# Reshaping a nanobody interface against a bacterial DUF1902 protein

The starting design was a nanobody that sat with its CDR2 and CDR3 loops against a bacterial DUF1902 domain-containing protein.

Target sequence: MTYTITVTNTGDWLWECDVTVGDLQGKIRVACETEQEAYDYAEKTFLPDLRRNYPRQLSDLVFPWEVPVEEPKPEVIE

Starting nanobody: QVQLVESGGGLVQAGDSLRVSCAGSGFFSDMYLLGWFRQAPGKEREFVASIFYEFFTDYADSVRGRFTISRDNAESMMYLQMNSLKPEDTAVYYCAARGVGGRPADEPEAYDYWGQGTQVTVSS

In silico complex, binder last:
């Protein structure tokens, strides 16, 4: 399950985050100083909290820091 | 503190629609999780619907497709639109709220604030 976050400035220290996760789409409003802070809130606070509240529906939601890095396999030489 | 008051319950016939409302006061707009539960005579309180922020809604299987939860933060209100009502929907309906937390939304223990309930009776 993948997600996208699009951040738009709507006023002084006010941001709107358009969030898509799976087939769900919605908006949250964030009061903070920078665009990056709004994005980080949506990704690192809001979405994990949503997953905890709806585990049956969002158990397949995986964040980049939760995906194992696959190790390179040795090449076979002759 | 948050105070919740339900209204809009009543007696209706099977197949009718009814909208129950939950009026909030205090820090209601800071409540991230809102829910509806119901309790029929002789039964345990059961989950009906939840809404997280304005974004994600969920429903018990028995009401999915018939009931719709919504919220209006500007008016400090939450609603449950109940369509195609059946006699088995007869119960006291409770609204509930929680701020930040991580317990699953279909568990009564996830919620810190509860209303007093409104009676919905569906006759054959």
């Amino acid at each position: 399950m993948t997600y996208t976050i699009t951040v738009t400035n709507t006023g002084d220290w006010l941001w709107e985050c358009d969030v898509t996760v799976g087939d769900l789409q919605g908006k949250i409003r964030v009061a903070c100083e920078t665009e990056q802070e709004a994005y980080d809130y949506a990704e690192k606070t809001f979405l994990p909290d949503l997953r905890r509240n709806y585990p049956r529906q969002l158990s397949d939601l995986v964040f980049p820091w939760e995906v194992p890095v696959e190790e390179p396999k040795p090449e076979v030489i002759e | 503190q948050v105070q919740l008051v339900e209204s809009g319950g009543g007696l209706v016939q099977a197949g009718d629609s009814l909208r129950v409302s939950c009026a909030g006061s205090g820090f209601f707009s800071d409540m991230y999780l809102l829910g509806w539960f119901r309790q029929a005579p002789g039964k345990e309180r059961e989950f009906v619907a939840s809404i997280f922020y304005e974004f994600f809604t969920d429903y018990a299987d028995s009401v999915r497709g018939r009931f719709t939860i919504s919220r209006d933060n500007a008016e400090s209100m939450m609603y449950l639109q109940m369509n195609s009502l059946k006699p088995e929907d007869t119960a006291v309906y409770y609204c509930a709220a929680r701020g930040v937390g991580g317990r699953p939304a279909d568990e009564p223990e996830a919620y810190d604030y509860w209303g007093q309930g409104t009676q919905v009776t569906v006759s054959s």

In CDR2, F52 lay along the target's helix, while F55 and F56 reached between that helix and the neighbouring strands. Binder E54 formed a salt bridge with target R29, and CDR3 met the end of the helix and the following loop, from target N53 to R56. Numbering runs sequentially along each chain and follows no antibody scheme. All structures and binding effects here were computed, not measured in a laboratory.

Each variant was made from, and compared with, the best design up to that point, called the parent sequence.

## The CDR2 aromatics and the CDR3 tip

The first variant combined I to Y at position 51, F to V at position 55 and G to L at position 102. Binder F55 had nestled among target V19, V21, L24, Q25, G26, F46 and L50, whereas I51 only grazed target Y54, and G102 target R52 and N53. The combination was predicted to weaken binding and was dropped. No reliable binding arrangement emerged. Valine may have underfilled the hydrophobic site, though either bulky newcomer could also have interfered.

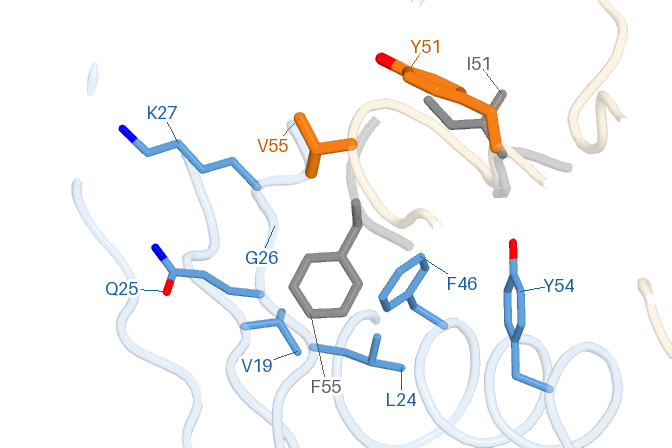
Replacements F55V and I51Y near target V19, L24, F46 and Y54, with old side chains gray, new ones orange and target residues blue. The close-ups each come from a single predicted structure, whose polar contacts are dashed; a bond that most other predictions lack is treated as absent in the text.

Next came V to P at position 100, where the valine had no lasting contact with the target. The score was essentially unchanged, and the parent sequence stayed. Proline did not engage the target either, which probably explains the indifference.

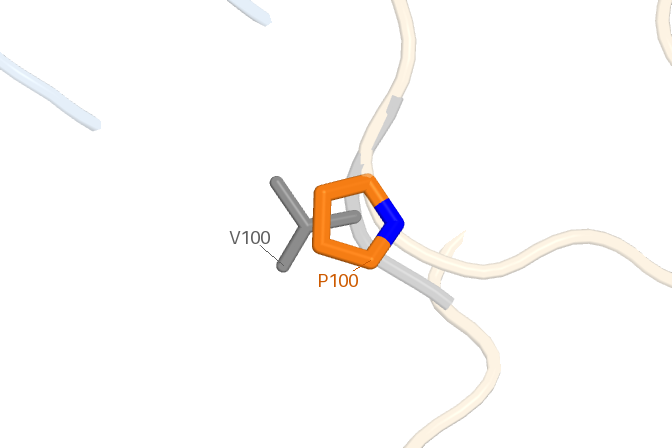
Replacement V100P, with no target residue close enough to be drawn.

Another variant carried F to Y at position 52, F to Y at position 56 and G to R at position 99. Binder F52 had rested against target F46, D49, L50, N53 and Y54, with a backbone hydrogen bond to Y54. Binder F56 had touched target L24, L50, Y54 and Q57, while G99 had no regular partner. This variant was superior by the score and became the parent sequence.

Both tyrosines kept the main hydrophobic contacts, although Y52 lost the contact with target D49 and the backbone bond, and Y56 exchanged target Q57 for L58. R99 found no steady partner. Binder Y32 took over hydrogen bonding to target Y41 from binder Y53, which now bonded to the backbone of target R29. That rearrangement may have helped, but no single replacement could be credited.

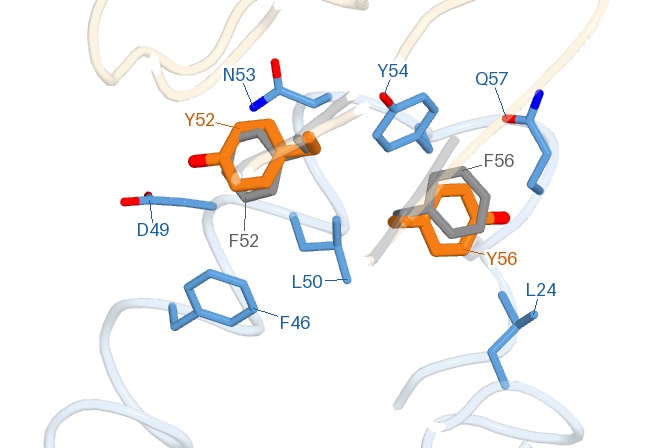
Replacements F52Y and F56Y beside target L24, F46, L50, N53 and Y54.

On this background, V to P at position 100 was tried again, the valine now brushing target D49. It was predicted to be severely damaging and was discarded. Proline also only brushed D49. Binder Y52 gained a hydrogen bond to that aspartate, but binder G101 lost its backbone bond to target N53. Proline restricts the backbone, so in this setting it may have pulled its neighbour out of position.

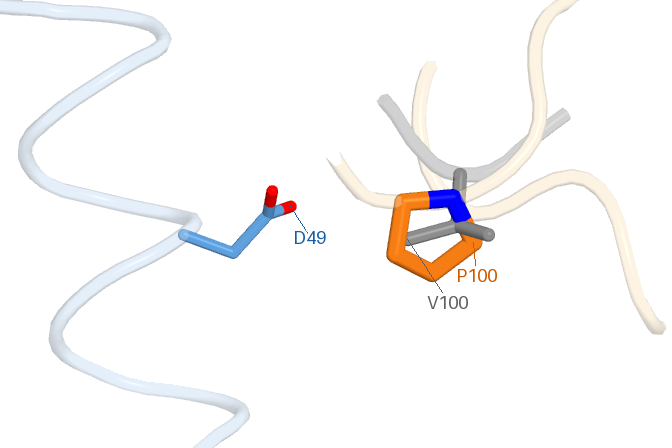
Replacement V100P next to target D49.

## The hydrophobic patch and the end of the helix

One variant brought together F to K at position 55, R to L at position 98 and P to V at position 104. In the parent sequence, F55 touched target V19, G26, F46 and L50, R98 hydrogen bonded to target N53, and P104 leaned on target P55. The result was far inferior by the score and was not kept. It could not be placed on the target with confidence. Burying a lysine's charge among hydrophobic residues was one plausible cost.

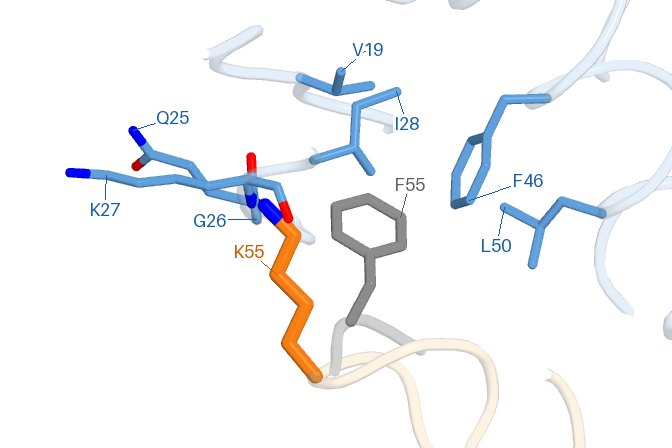
Replacement F55K laid onto the earlier design's pose, near target V19, G26, F46 and L50.

The next set was Y to R at position 52, F to W at position 55 and R to K at position 98. Binder Y52 had covered target F46, L50, N53 and Y54, with F55 in its hydrophobic site and R98 bonded to target N53. Binding was predicted to weaken greatly, so the parent sequence stood. With no dependable model of the complex, the cause remained uncertain. Arginine may have been a poor substitute for a ring, and tryptophan may have been too large beside the target's strand.

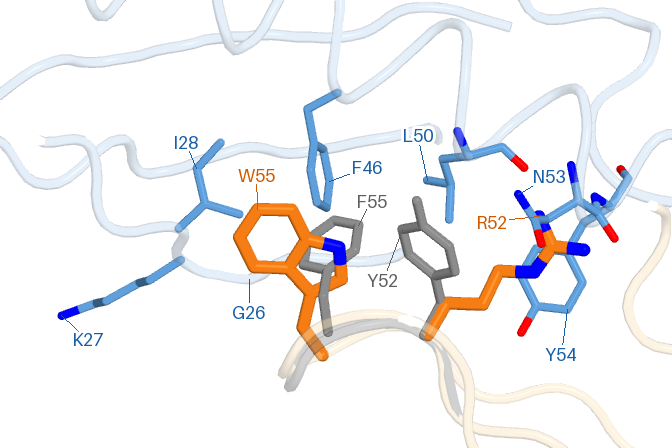
Replacements F55W and Y52R laid onto the earlier design's pose, near target G26, I28, F46, L50 and Y54.

Within CDR3, R to W at position 98 was combined with V to P at position 100 and A to V at position 105. R98 had bonded to target N53, and V100 had skimmed target D49. A105 had lain against target Y54 while sharing a backbone-to-backbone hydrogen bond with N53. This variant was predicted to be highly damaging and was set aside. Its placement was unresolved, but a branched valine could have crowded the close approach of the two backbones, and the other replacements could have distorted the loop.

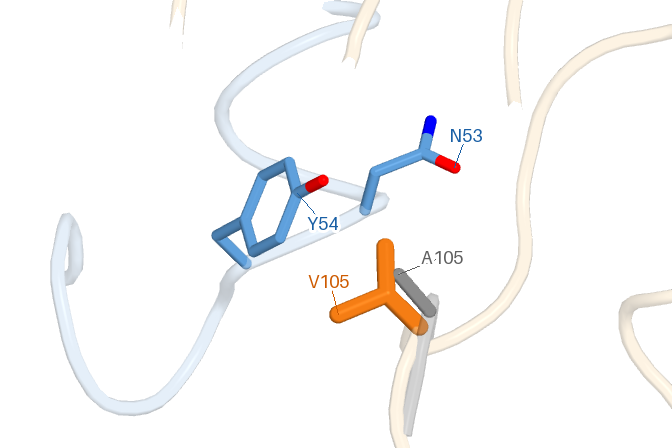
Replacement A105V laid onto the earlier design's pose, beside target N53 and Y54.

## Around target Y54 and P55

Y to V at position 56 came with D to N at position 58 and R to T at position 103. Binder Y56 had contacted target L24, L50, Y54 and L58. Binder D58 had touched target Y54 and hydrogen bonded to Q57, while R103 only skirted target R52 and N53. By the score, the variant was much inferior, and it went no further. No trustworthy structure was available to separate the loss of a ring from the loss of the charges.

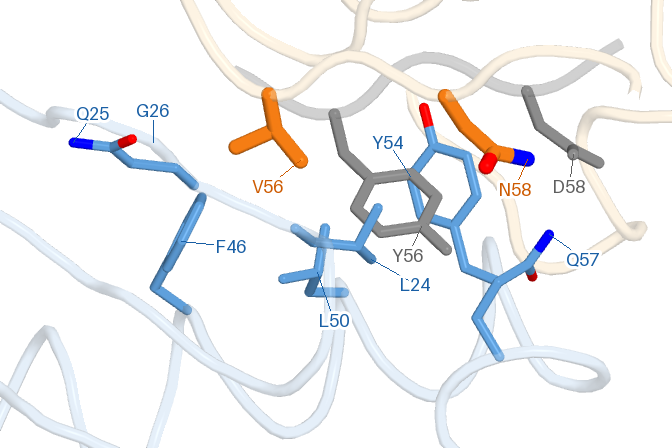
Replacements Y56V and D58N near target L24, L50, Y54 and Q57.

Then Y to V at position 56 was made alone, at the same contact with target L24, L50, Y54 and L58. It was predicted to weaken binding, less drastically, and was also rejected. Valine still reached the first three but missed L58. New hydrogen bonds from binder Y52 to target D49 and Y54, and a salt bridge from binder D58 to target R56, did not compensate. The site seemed to prefer a broad ring, and the previous variant's steeper drop suggested an added cost at position 58, 103 or both.

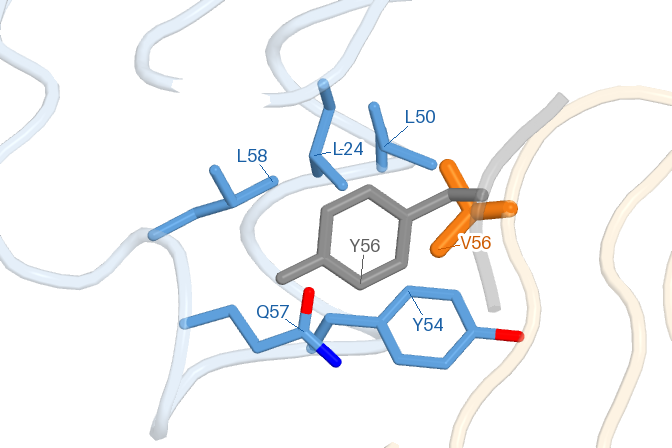
Replacement Y56V among target L24, L50, Y54, Q57 and L58.

Another single replacement, Y to N at position 52, changed the residue lying across target F46, L50, N53 and Y54. It was predicted to be very damaging and was not retained. The modelling gave no convincing complex. Asparagine can form hydrogen bonds but offers little nonpolar surface, so the ring itself probably mattered.

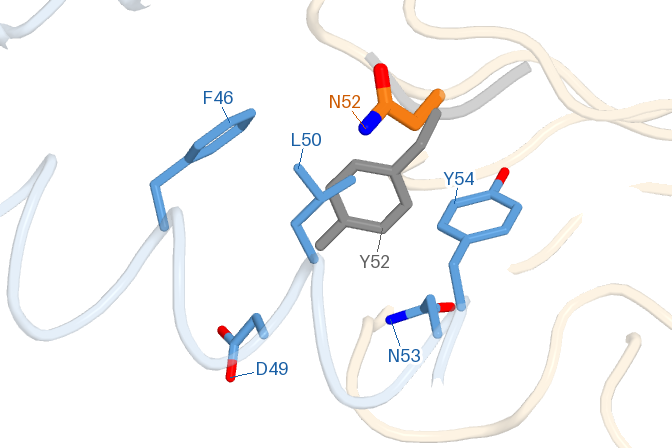
Replacement Y52N laid onto the earlier design's pose, against target F46, D49, L50, N53 and Y54.

L to N at position 33 was joined by G to T at position 102 and P to S at position 104. Binder L33 had lightly touched target N53 and Y54, G102 had grazed target R52, and P104 had rested on target P55. This variant was far inferior by the score, leaving the parent sequence in place. Its contacts could not be established. Replacing glycine and proline may have altered the shape of CDR3, and the leucine may have been supporting the loops.

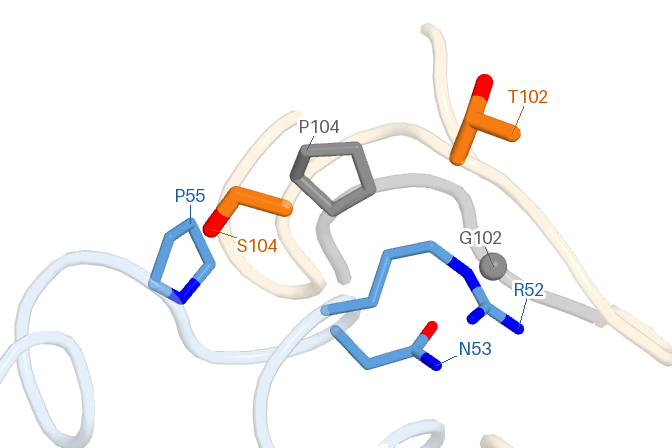
Replacements P104S and G102T near target R52, N53 and P55.

## The helix face and the adjoining strand

In CDR1, Y to F at position 32 changed a residue that hydrogen bonded to target Y41 and touched target F46. The replacement was predicted to be advantageous and entered the parent sequence. Phenylalanine kept the F46 contact and gave up the hydrogen bond. That bond appeared dispensable here, although the contacts did not explain the gain.

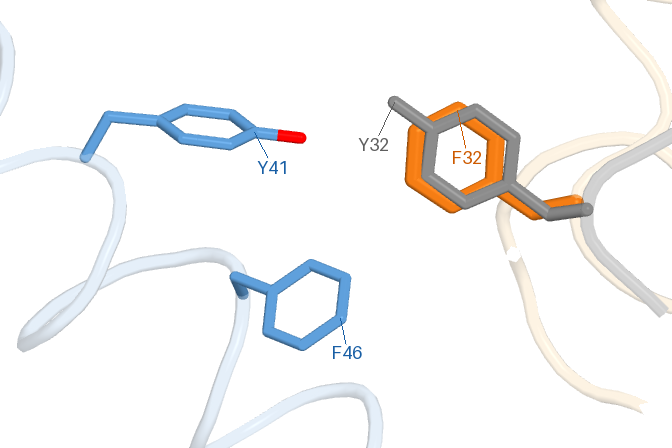
Replacement Y32F beside target Y41 and F46.

With F32 present, V to P at position 100 was revisited, the valine still just reaching target D49. It was predicted to be tolerated, with no clear change, and was not adopted. Proline made the same marginal contact. Its earlier penalty therefore seemed to depend on the surrounding sequence.

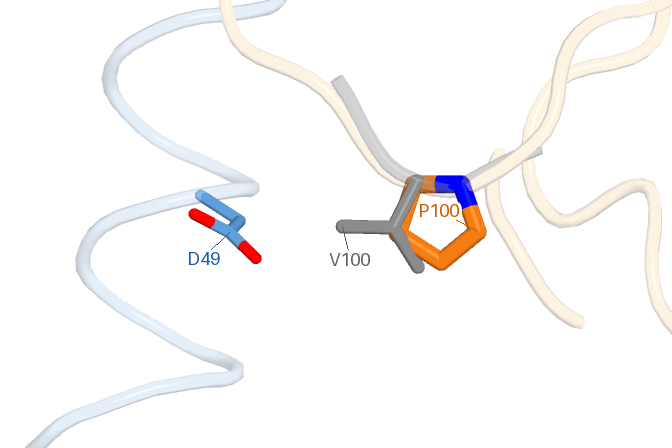
Replacement V100P near target D49.

A further variant contained L to S at position 33, S to I at position 50 and Y to M at position 53. Binder L33 had sat at the fringe of target N53 and Y54, and S50 had hydrogen bonded to that Y54. Binder Y53 had touched target I28 and F46 while bonding to the backbone of R29. Predicted binding weakened sharply, and the variant was dropped. No clear binding mode remained. Neither isoleucine nor methionine has a hydroxyl, so lost hydrogen bonds were a possible contributor.

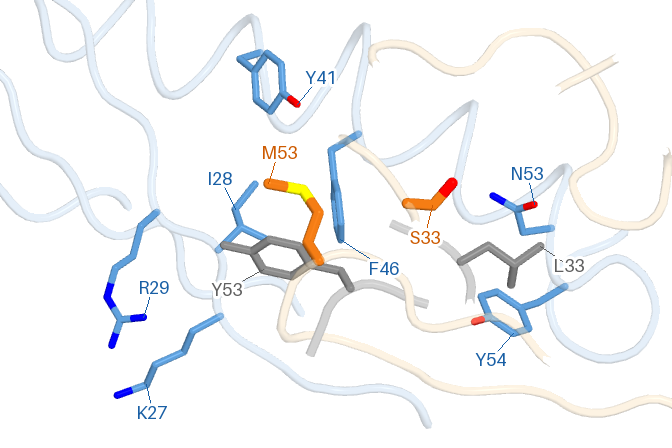
Replacements Y53M and L33S near target I28, R29, F46, N53 and Y54.

Within CDR2, Y to K at position 53 accompanied F to G at position 55 and Y to W at position 56. Y53 had engaged target I28, R29 and F46; F55, target V19, V21, G26, F46 and L50; and Y56, target L24, L50 and Y54. The set was predicted to be strongly damaging and was not carried forward. Its position on the target was uncertain, but removing two rings probably stripped away much of the hydrophobic contact.

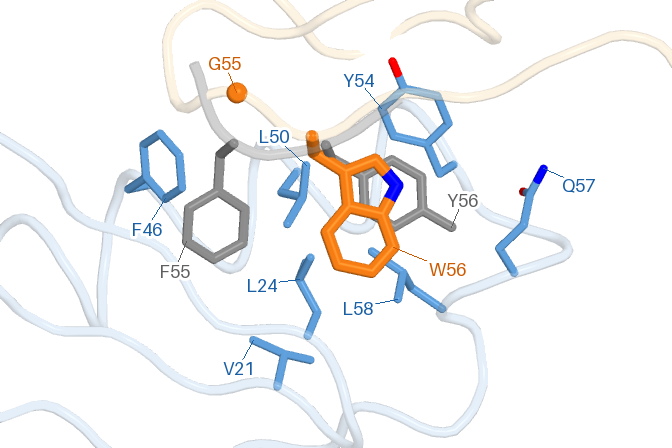
Replacements Y56W and F55G laid onto the earlier design's pose, near target V21, L24, F46, L50 and Y54.

F to Y at position 32 was combined with R to S at position 98 and V to P at position 100. Binder F32 had touched target F46, R98 had bonded to target N53, and V100 had brushed target D49. This variant was predicted to strengthen binding and became the parent sequence.

Y32 regained its bond to target Y41, S98 made no persistent contact, and P100 now settled against target D49. Binder Y52 also touched D49 and hydrogen bonded to the backbones of target F46 and L50. This sequence differed only at position 98 from the single proline variant that had fared so badly, so serine was the deciding difference in that background. Perhaps the smaller side chain gave the loop room to accommodate proline.

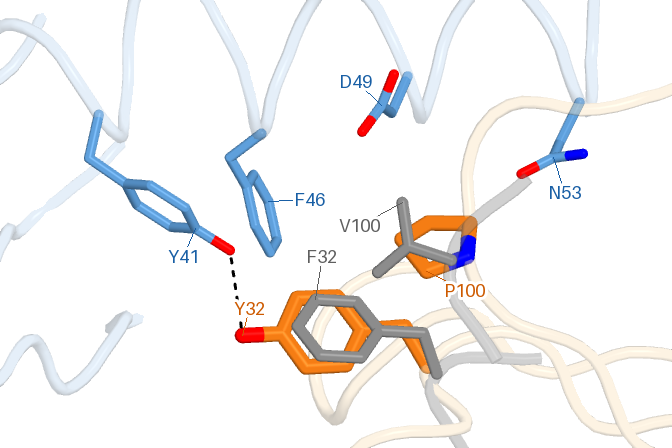
Replacements F32Y and V100P near target Y41, F46, D49 and N53.

## The whole interface

That last variant was the best overall, far superior to the starting design by the score, and its interface was confidently predicted. It carried tyrosines at positions 52 and 56, serine at 98, arginine at 99 and proline at 100, with position 32 back at its original tyrosine.

Final nanobody: QVQLVESGGGLVQAGDSLRVSCAGSGFFSDMYLLGWFRQAPGKEREFVASIYYEFYTDYADSVRGRFTISRDNAESMMYLQMNSLKPEDTAVYYCAASRPGGRPADEPEAYDYWGQGTQVTVSS

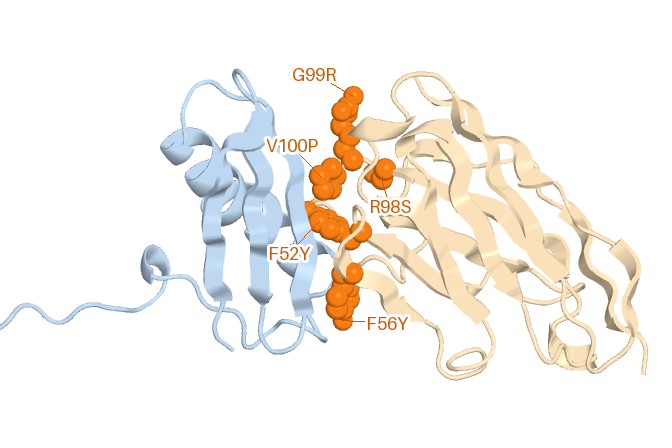
The final complex, with the target pale blue, the binder pale orange and side chains that differ from the start as orange spheres.

The predictions favored an aromatic CDR2 covering target L24, F46, L50 and Y54, with tyrosine at binder positions 52, 53 and 56 and phenylalanine at 55. The evidence for rings was most direct at 52 and 56, where single replacements were tested. At position 32, either tyrosine or phenylalanine maintained contact with target F46.

Around that core, the favored designs kept polar partners: binder S50 for target Y54, binder E54 for target R29, binder D58 for target Q57 and binder D106 for target R56. They also kept the small G101 and A105, whose backbones met target N53, and P104 against target P55. Proline at 100 was part of a gain only alongside serine at 98.

The predictions argued against shrinking the CDR2 rings and, less directly, against swapping them for charged residues or adding bulk where CDR3 approached the end of the target's helix.